The starting design is a 115-residue nanobody that sits against the strands and N-terminal region of its target, a LeuA (2-isopropylmalate synthase) allosteric dimerisation domain-containing protein from Gordonia. All structures and effects described here are computed predictions, with no laboratory measurement behind them.

Target sequence: MDWNGFTSTYAPEGSIRLGSWTIEPAARDQIDCRATLSIDDRTMSLHAKASGPISAMTSMLYDIGAPIQILSLHQRTSGDQVITFLLCENDDRQCWAAGFGASSDEASVNALIAGANRLLPTARL

Starting nanobody: QLQLVESGGGLVQAGGSMRLSCAASRNFDFYEMGWHRQAPGKQRELVAKIFFKFTDYADSVKGRFTISRDNTKNTVYLQMNSLKVEDTAVYYCAAEDFFTSETYWGQGTQVTVSS

Predicted starting complex, target first:
Amino acid sequence: MDWNGFTSTYAPEGSIRLGSWTIEPAARDQIDCRATLSIDDRTMSLHAKASGPISAMTSMLYDIGAPIQILSLHQRTSGDQVITFLLCENDDRQCWAAGFGASSDEASVNALIAGANRLLPTARL
Amino acid sequence: QLQLVESGGGLVQAGGSMRLSCAASRNFDFYEMGWHRQAPGKQRELVAKIFFKFTDYADSVKGRFTISRDNTKNTVYLQMNSLKVEDTAVYYCAAEDFFTSETYWGQGTQVTVSS
């Protein structure tokens, strides 16, 4: 498949979009993560304390009604980009999803949002 | 099992150009395809790799070599320009499974750059 076929299948844009996000250190090797998520035309501000950015985003997705489990993660660097593939699960449905970024965390968070969009095309508040 | 067949090697003068081809026995969408080379008395080294639009090059070949793929022919190419005597080596096509990291190799094609 070509690049457009790949991205439309594994990294689709959808109802859930990540806006800004910030990460600050917290006690006991945790982080405080704040993010804006858009669902269609609505934007929400979310906060999660977690061990890392993926866990924080999983918690935020759970809070908006888009619970995703990660069953497998594969990651490679190619050039100045990181590529993450996630095997995502909601209930008994599974899909692979891909994400890209300049860092491992960025690629993984983008893959997780793509997974939510593939599994839950209409997330609820 | 993925099979890889290289072609296009031979003798070329320094400063010249050459294109190598690697034909895969099937679709390679989820393989990181690459070219490696081994000069006499040296270890095999990565030259270039490609996964969809993402490419990476060894510093020694940046700006001179270009890796590309043709999805319809299951073929990967290495365009080699401004060739130098130190580019003389056996060039191997490689396919690394993105998920398992298992790597498949071609038989290699000789590239000889004469001064």

Residues are numbered sequentially along each chain, without an antibody scheme. The binder's CDR2 loop lays Phe51, Phe52, Lys53 and Phe54 across a surface that includes target Met1, Trp3, Phe6, Ile83 and Phe85. CDR3 follows the target strand bearing His74 and Arg76, with binder Glu96 forming a salt bridge to the arginine. From CDR1, Asp29 meets target Met1, and Phe30 rests on target Tyr10 and Phe85. Each step mutates the incumbent, the best design so far, and is compared with it.

Step 1 changes binder threonine 100 to serine and serine 101 to threonine, leaving predicted binding essentially unchanged. Position 101 gives up its hydrogen bond to target Arg76, while position 100, previously without a stable contact, gains a backbone hydrogen bond to the same residue. The exchange may simply balance out, and the starting design remains the incumbent.

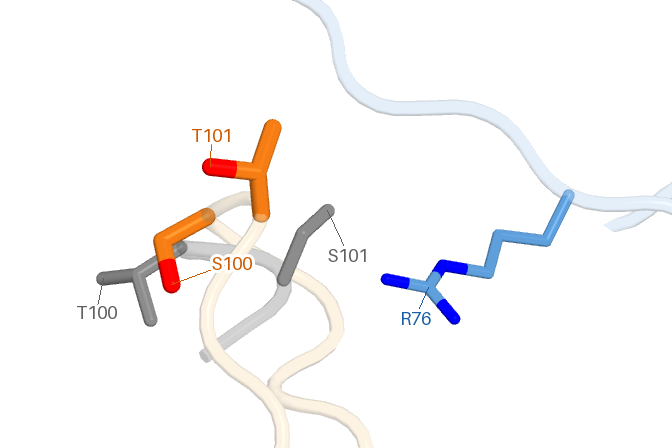
Threonine 100 to serine and serine 101 to threonine beside target Arg76, with old side chains gray, new ones orange and target residues blue. In every panel, a dashed line is a polar contact in that particular model; the description keeps to bonds found in a majority of the models.

Step 2 mutates phenylalanine 52 to tyrosine and lysine 53 to isoleucine, and the modelled interaction gets much stronger. Tyr52 keeps the packing against target Met1, Trp3 and Phe6 and also reaches Asp2; Ile53 lies on target Trp3, as the lysine did. Elsewhere, binder Phe51 gains target Phe6, and the binder's framework residues Arg69 and Asn71 make new contacts with target Met1. The tyrosine hydroxyl may suit the polar edge of this patch, and isoleucine may be a better hydrophobic partner for the tryptophan, but their contributions are not separated. Both mutations are carried forward.

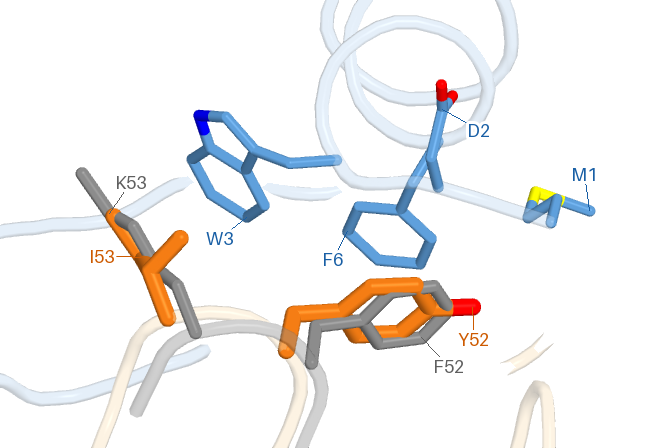
Phenylalanine 52 to tyrosine and lysine 53 to isoleucine, with target Met1, Asp2, Trp3 and Phe6.

In step 3, tyrosine 52 to valine greatly reduces predicted binding. The tyrosine spans target Met1, Asp2, Trp3 and Phe6, a surface that a short, branched side chain probably cannot cover. The variant cannot be placed reliably on the target, so its contacts are unknown, and Tyr52 stays.

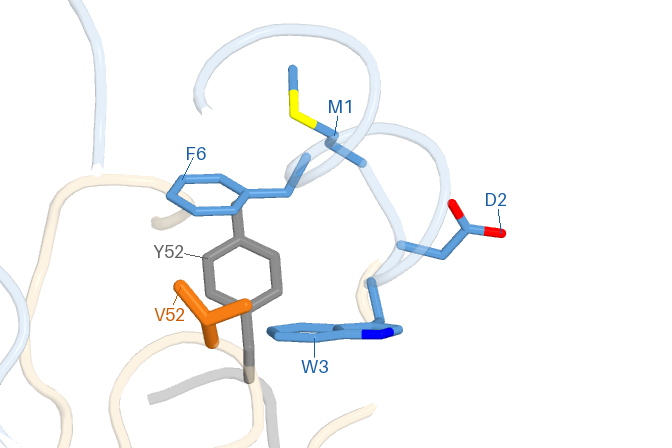
Tyrosine 52 to valine, with target Met1, Asp2, Trp3 and Phe6.

Step 4 takes phenylalanine 98 to leucine, and the modelled interaction gets weaker. Leucine still touches target Arg76 and Phe85, but loses His74, Ile83 and the backbone hydrogen bond to Arg76. Hydrophobicity alone seems insufficient here, perhaps because a broad ring is needed to reach across the strands. The mutation is dropped.

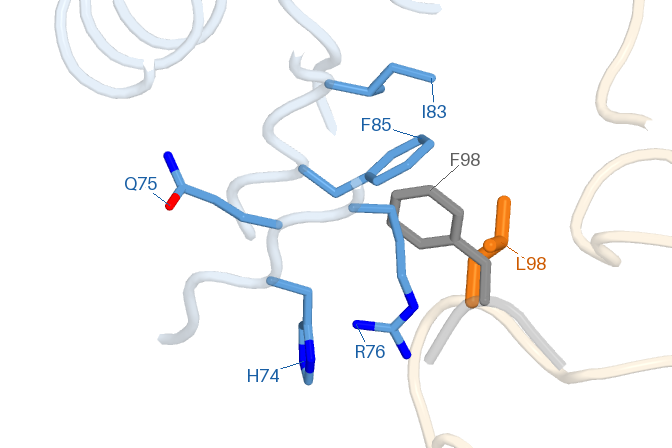
Phenylalanine 98 to leucine, with target His74, Gln75, Arg76, Ile83 and Phe85.

Step 5 tries threonine 100 to serine alone, and predicted binding is about the same. Neither residue holds a steady contact with the target in this background, so removing a methyl group probably has little to disturb. The incumbent stands.

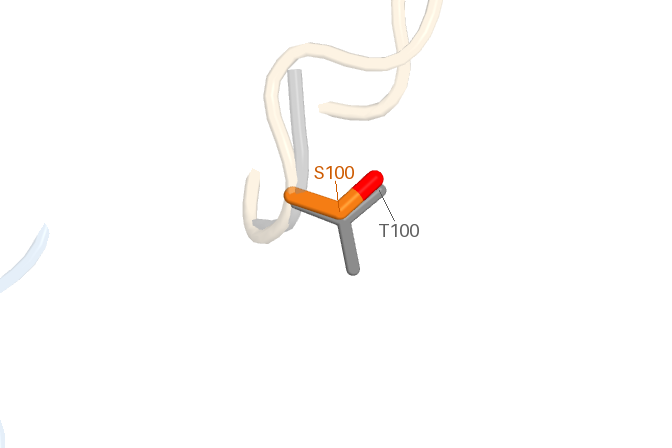
Threonine 100 to serine, with no target residue near enough to be drawn.

Step 6 combines isoleucine 53 to valine with aspartate 56 to isoleucine, and predicted binding is reduced. Val53 still lies against target Trp3, while Ile56 packs against target Ser78 where the aspartate only grazed Gly79. Valine may cover the tryptophan less well, or isoleucine may fit its polar surroundings poorly; the contacts do not settle the cause. Neither mutation is kept.

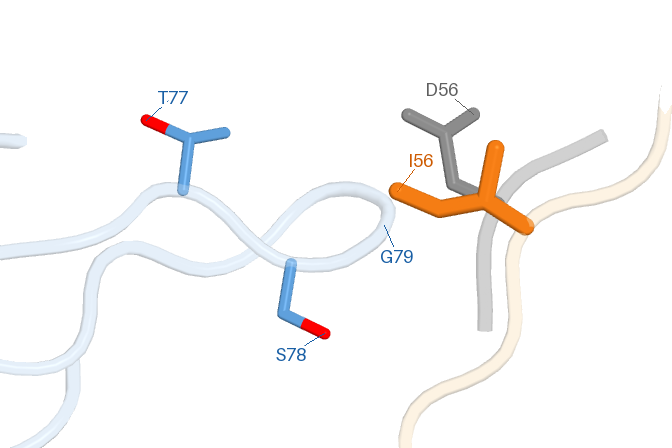
Aspartate 56 to isoleucine, with target Thr77, Ser78 and Gly79.

With phenylalanine 30 to serine in step 7, the modelled interaction gets weaker. Serine makes no lasting contact where the ring rested on target Tyr10 and Phe85. Binder Phe99 picks up target Tyr10, but binder Phe54 loses target Ile83, and framework contacts with target Met1 lapse. Phe30, which is retained, may therefore help seat the neighbouring loops as well as cover an aromatic patch.

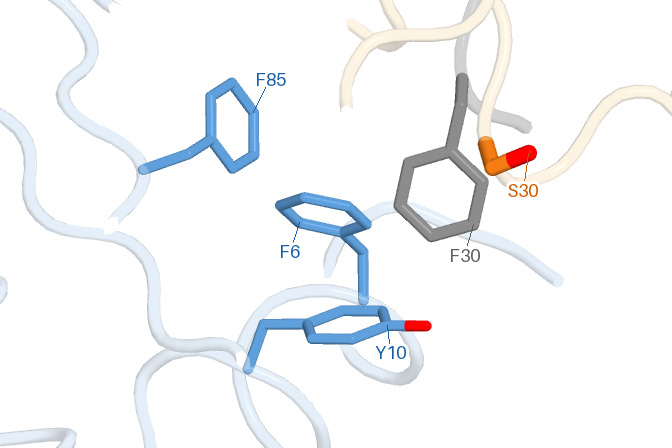
Phenylalanine 30 to serine, with target Phe6, Tyr10 and Phe85.

Step 8 changes tyrosine 52 to leucine, and predicted binding is sharply reduced. Leucine keeps target Trp3 and Phe6 but no longer reaches Met1 or Asp2. The contacts that binder Phe51, Arg69 and Asn71 gained in step 2 also disappear, although binder Phe30 now meets target Phe6. As with valine, the likely shortcoming is the absence of a ring large enough to hold the target's N-terminus. The incumbent keeps its tyrosine.

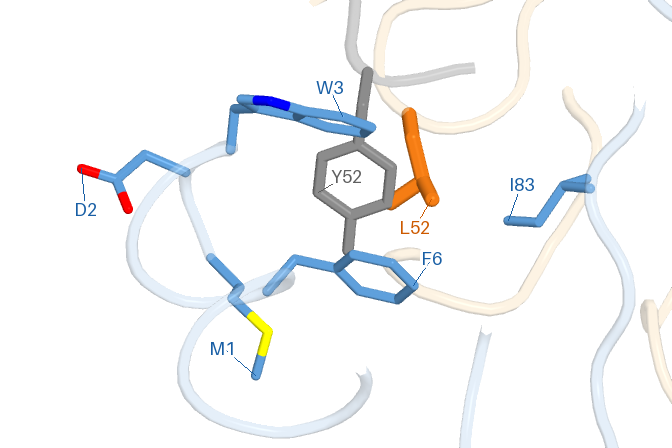
Tyrosine 52 to leucine, with target Met1, Asp2, Trp3, Phe6 and Ile83.

Step 9, phenylalanine 51 to tyrosine, makes the modelled interaction much weaker. The phenylalanine sits among target Phe6, Ile83 and Phe85, whereas the tyrosine retains only Ile83, and binder Arg69 loses its hydrogen bond to target Met1. This hydrophobic site probably offers a hydroxyl neither room nor a polar partner. Phe51 is retained.

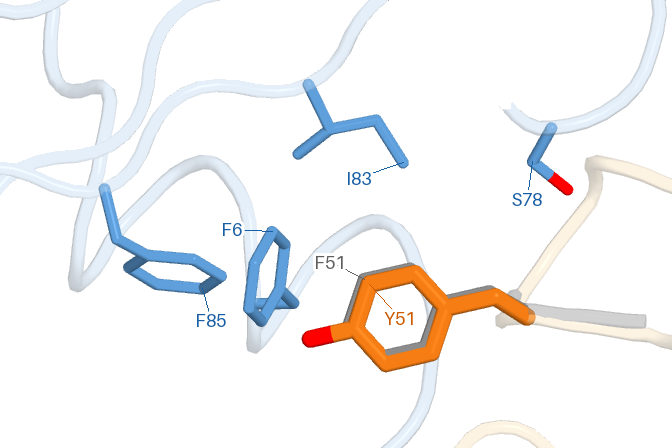
Phenylalanine 51 to tyrosine, with target Phe6, Ser78, Ile83 and Phe85.

Step 10 pairs tyrosine 52 to leucine with isoleucine 53 to glutamate, and predicted binding is greatly reduced. No dependable arrangement of the complex emerges. A charge beside target Trp3 could be unfavourable, but Leu52 is already very costly alone, so the glutamate's share is unknown. Both are discarded.

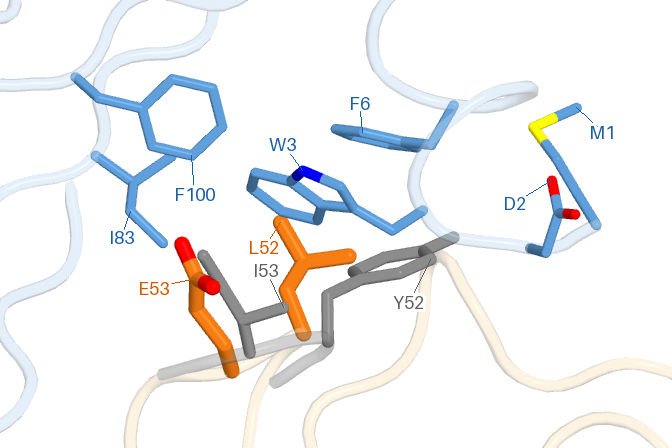
Tyrosine 52 to leucine and isoleucine 53 to glutamate, with target Met1, Asp2, Trp3, Phe6, Ile83 and Phe100.

Step 11 takes phenylalanine 98 to tryptophan, and the modelled interaction gets stronger. Tryptophan preserves the packing against target His74, Arg76, Ile83 and Phe85 and the backbone hydrogen bond to Arg76, while extending to Gln75. Binder Asp56 gains a hydrogen bond to the backbone of target Gly79, and binder Phe99 loses its backbone bond to target His74. The larger ring plausibly covers the strands more completely, the reverse of what leucine does. Trp98 joins the incumbent.

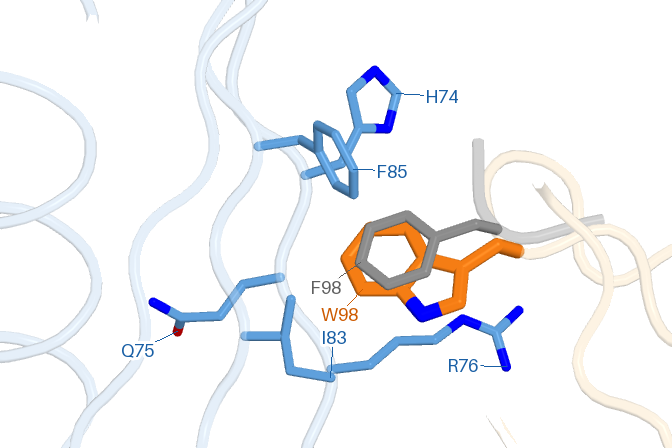
Phenylalanine 98 to tryptophan, with target His74, Gln75, Arg76, Ile83 and Phe85.

In step 12, tyrosine 52 to tryptophan and serine 101 to threonine leave predicted binding roughly unchanged. Trp52 covers the same target residues as tyrosine, suggesting that another large aromatic can serve. Thr101 only brushes target Arg76, where serine made a hydrogen bond. Gains elsewhere, including a salt bridge from binder Glu32 to that arginine, may offset the contacts that binder Asp29 and Arg69 lose with target Met1. The pair is not adopted.

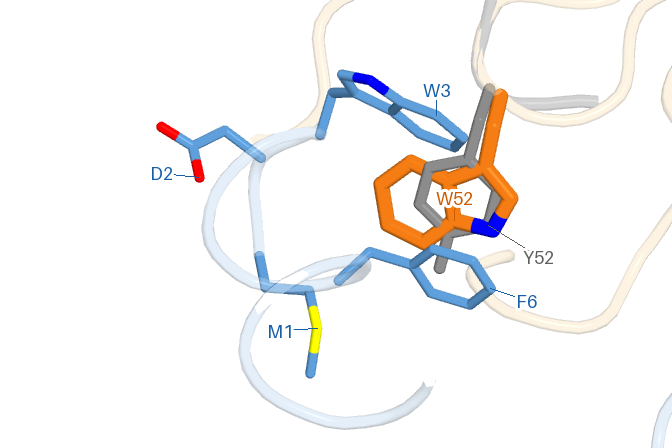
Tyrosine 52 to tryptophan, with target Met1, Asp2, Trp3 and Phe6.

Step 13 mutates phenylalanine 54 to asparagine, which reduces predicted binding. The ring contacts target Trp3, Ser78, Gln81, Ile83 and Phe100, and asparagine keeps only Ser78. A small polar side chain probably leaves this largely hydrophobic site unfilled, and a new hydrogen bond from binder Asn71 to target Met1 evidently does not compensate. Phe54 stays.

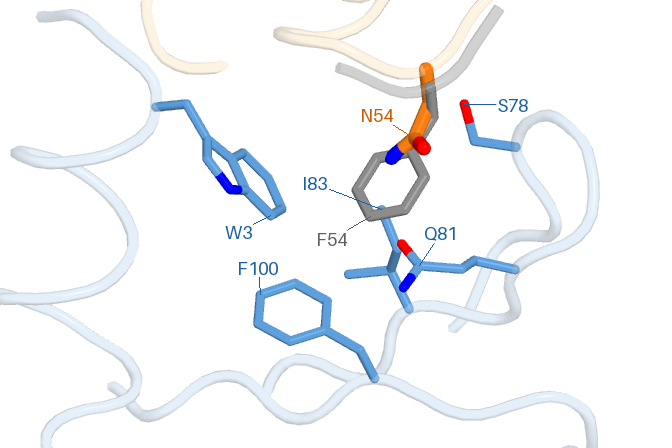
Phenylalanine 54 to asparagine, with target Trp3, Ser78, Gln81, Ile83 and Phe100.

Step 14 changes aspartate 29 to proline and glutamate 32 to tyrosine, and the modelled interaction gets weaker. Proline loses the aspartate's hydrogen bond to target Met1 and barely reaches that residue. Tyr32 packs against target Arg76, which the glutamate only grazed, but binder Lys49 now lies close to the arginine's like charge. Either the lost bond or repulsion after removal of an acidic group could contribute, and neither mutation is carried forward.

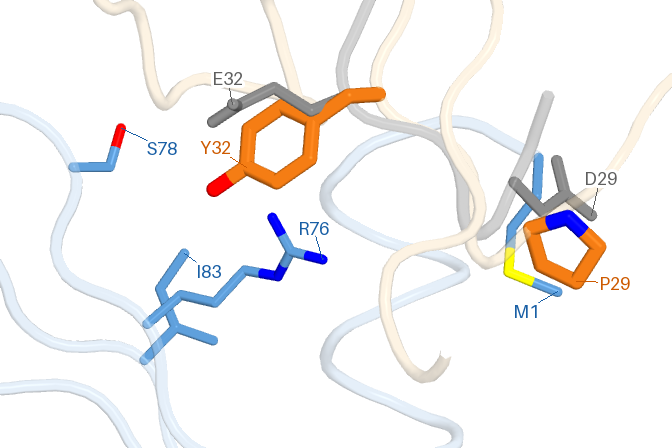
Aspartate 29 to proline and glutamate 32 to tyrosine, with target Met1, Arg76, Ser78 and Ile83.

In step 15, aspartate 97 to proline improves predicted binding. Position 97 makes a backbone hydrogen bond to target Arg76 before and after, so the differences lie around it. Binder Trp98 shifts its backbone bond from target Arg76 to His74, and binder Phe51 gains target Phe85. Binder Glu32 forms a salt bridge with the arginine as binder Ser101 releases it. Proline may stiffen CDR3 in a suitable shape, although the contacts cannot establish this. Pro97 enters the incumbent.

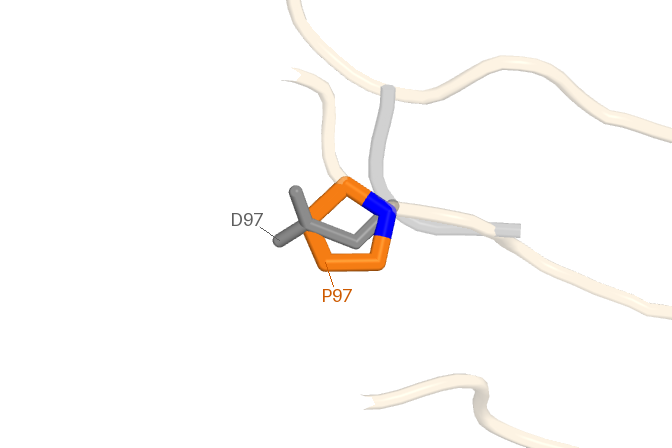
Aspartate 97 to proline, with no target residue near enough to be drawn.

Step 16 combines phenylalanine 54 to tryptophan with aspartate 56 to serine, and the modelled interaction gets much weaker. Trp54 keeps the phenylalanine's partners and adds target Ser78. Ser56 loses the packing against that serine and the hydrogen bond to target Gly79, and binder Trp98 loses its backbone bond to target His74. The bulkier ring may crowd its site, or the aspartate's contacts may be missed; the two effects are not separated. The incumbent is retained.

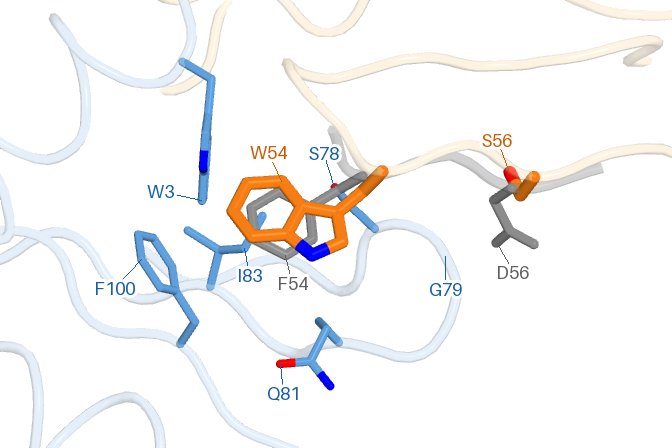
Phenylalanine 54 to tryptophan and aspartate 56 to serine, with target Trp3, Ser78, Gly79, Gln81, Ile83 and Phe100.

Step 17 changes phenylalanine 54 to tyrosine and threonine 55 to valine, and predicted binding is reduced. Tyr54 retains the ring's contacts and adds target Ser78, while position 55 hardly meets the target in either form. These contacts do not explain the decline, though burying a hydroxyl or altering the loop's shape could. Neither mutation is kept.

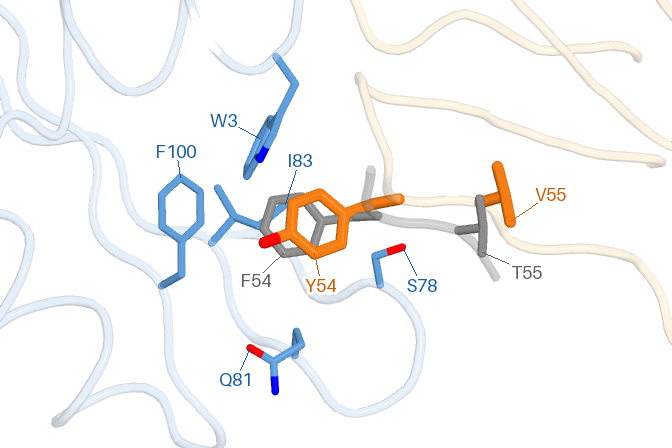
Phenylalanine 54 to tyrosine and threonine 55 to valine, with target Trp3, Ser78, Gln81, Ile83 and Phe100.

Step 18, tryptophan 98 to methionine, makes the modelled interaction much weaker. Like leucine, methionine holds only target Arg76 and Phe85, giving up His74, Gln75 and Ile83. Binder Asp56 also loses its bond to target Gly79, and new contacts from binder Phe30, Glu32 and Phe99 do not make up the difference. A narrow, flexible chain appears unable to replace a flat ring here, so Trp98 stays.

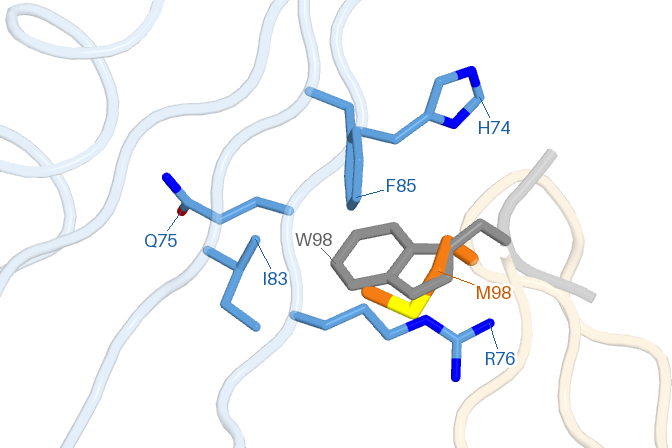
Tryptophan 98 to methionine, with target His74, Gln75, Arg76, Ile83 and Phe85.

The best design overall is the incumbent from step 15, which carries Tyr52, Ile53, Pro97 and Trp98. Its predicted binding is greatly improved over the start, and its interface is modelled with confidence.

Final nanobody: QLQLVESGGGLVQAGGSMRLSCAASRNFDFYEMGWHRQAPGKQRELVAKIFYIFTDYADSVKGRFTISRDNTKNTVYLQMNSLKVEDTAVYYCAAEPWFTSETYWGQGTQVTVSS

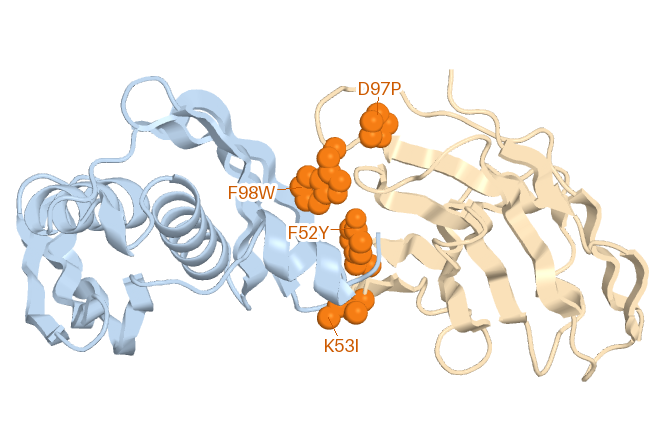
The final complex, with the target pale blue, the binder pale orange and side chains that differ from the start as orange spheres.

For this target, the predictions favor aromatic side chains on two adjoining surfaces. At the target's N-terminus, from Met1 to Phe6, they favor tyrosine at binder position 52, with tryptophan apparently tolerated, alongside isoleucine at 53. On the strands around target His74, Ile83 and Phe85, they favor tryptophan at binder position 98, preceded by proline. Phenylalanine is the best residue tried at binder positions 30, 51 and 54. Around this core, the preferred model has binder Glu32 and Glu96 paired with target Arg76, and binder Asp29 and Asp56 bonded to the target backbone, though none of these is tested alone. Conservative swaps at binder positions 100 and 101 appear to matter little. The predictions argue against non-aromatic residues at 52 or 98, small polar residues at 30 or 54, and a hydroxyl on the ring at 51; larger rings at 54 also fare poorly, but are seen only alongside other mutations.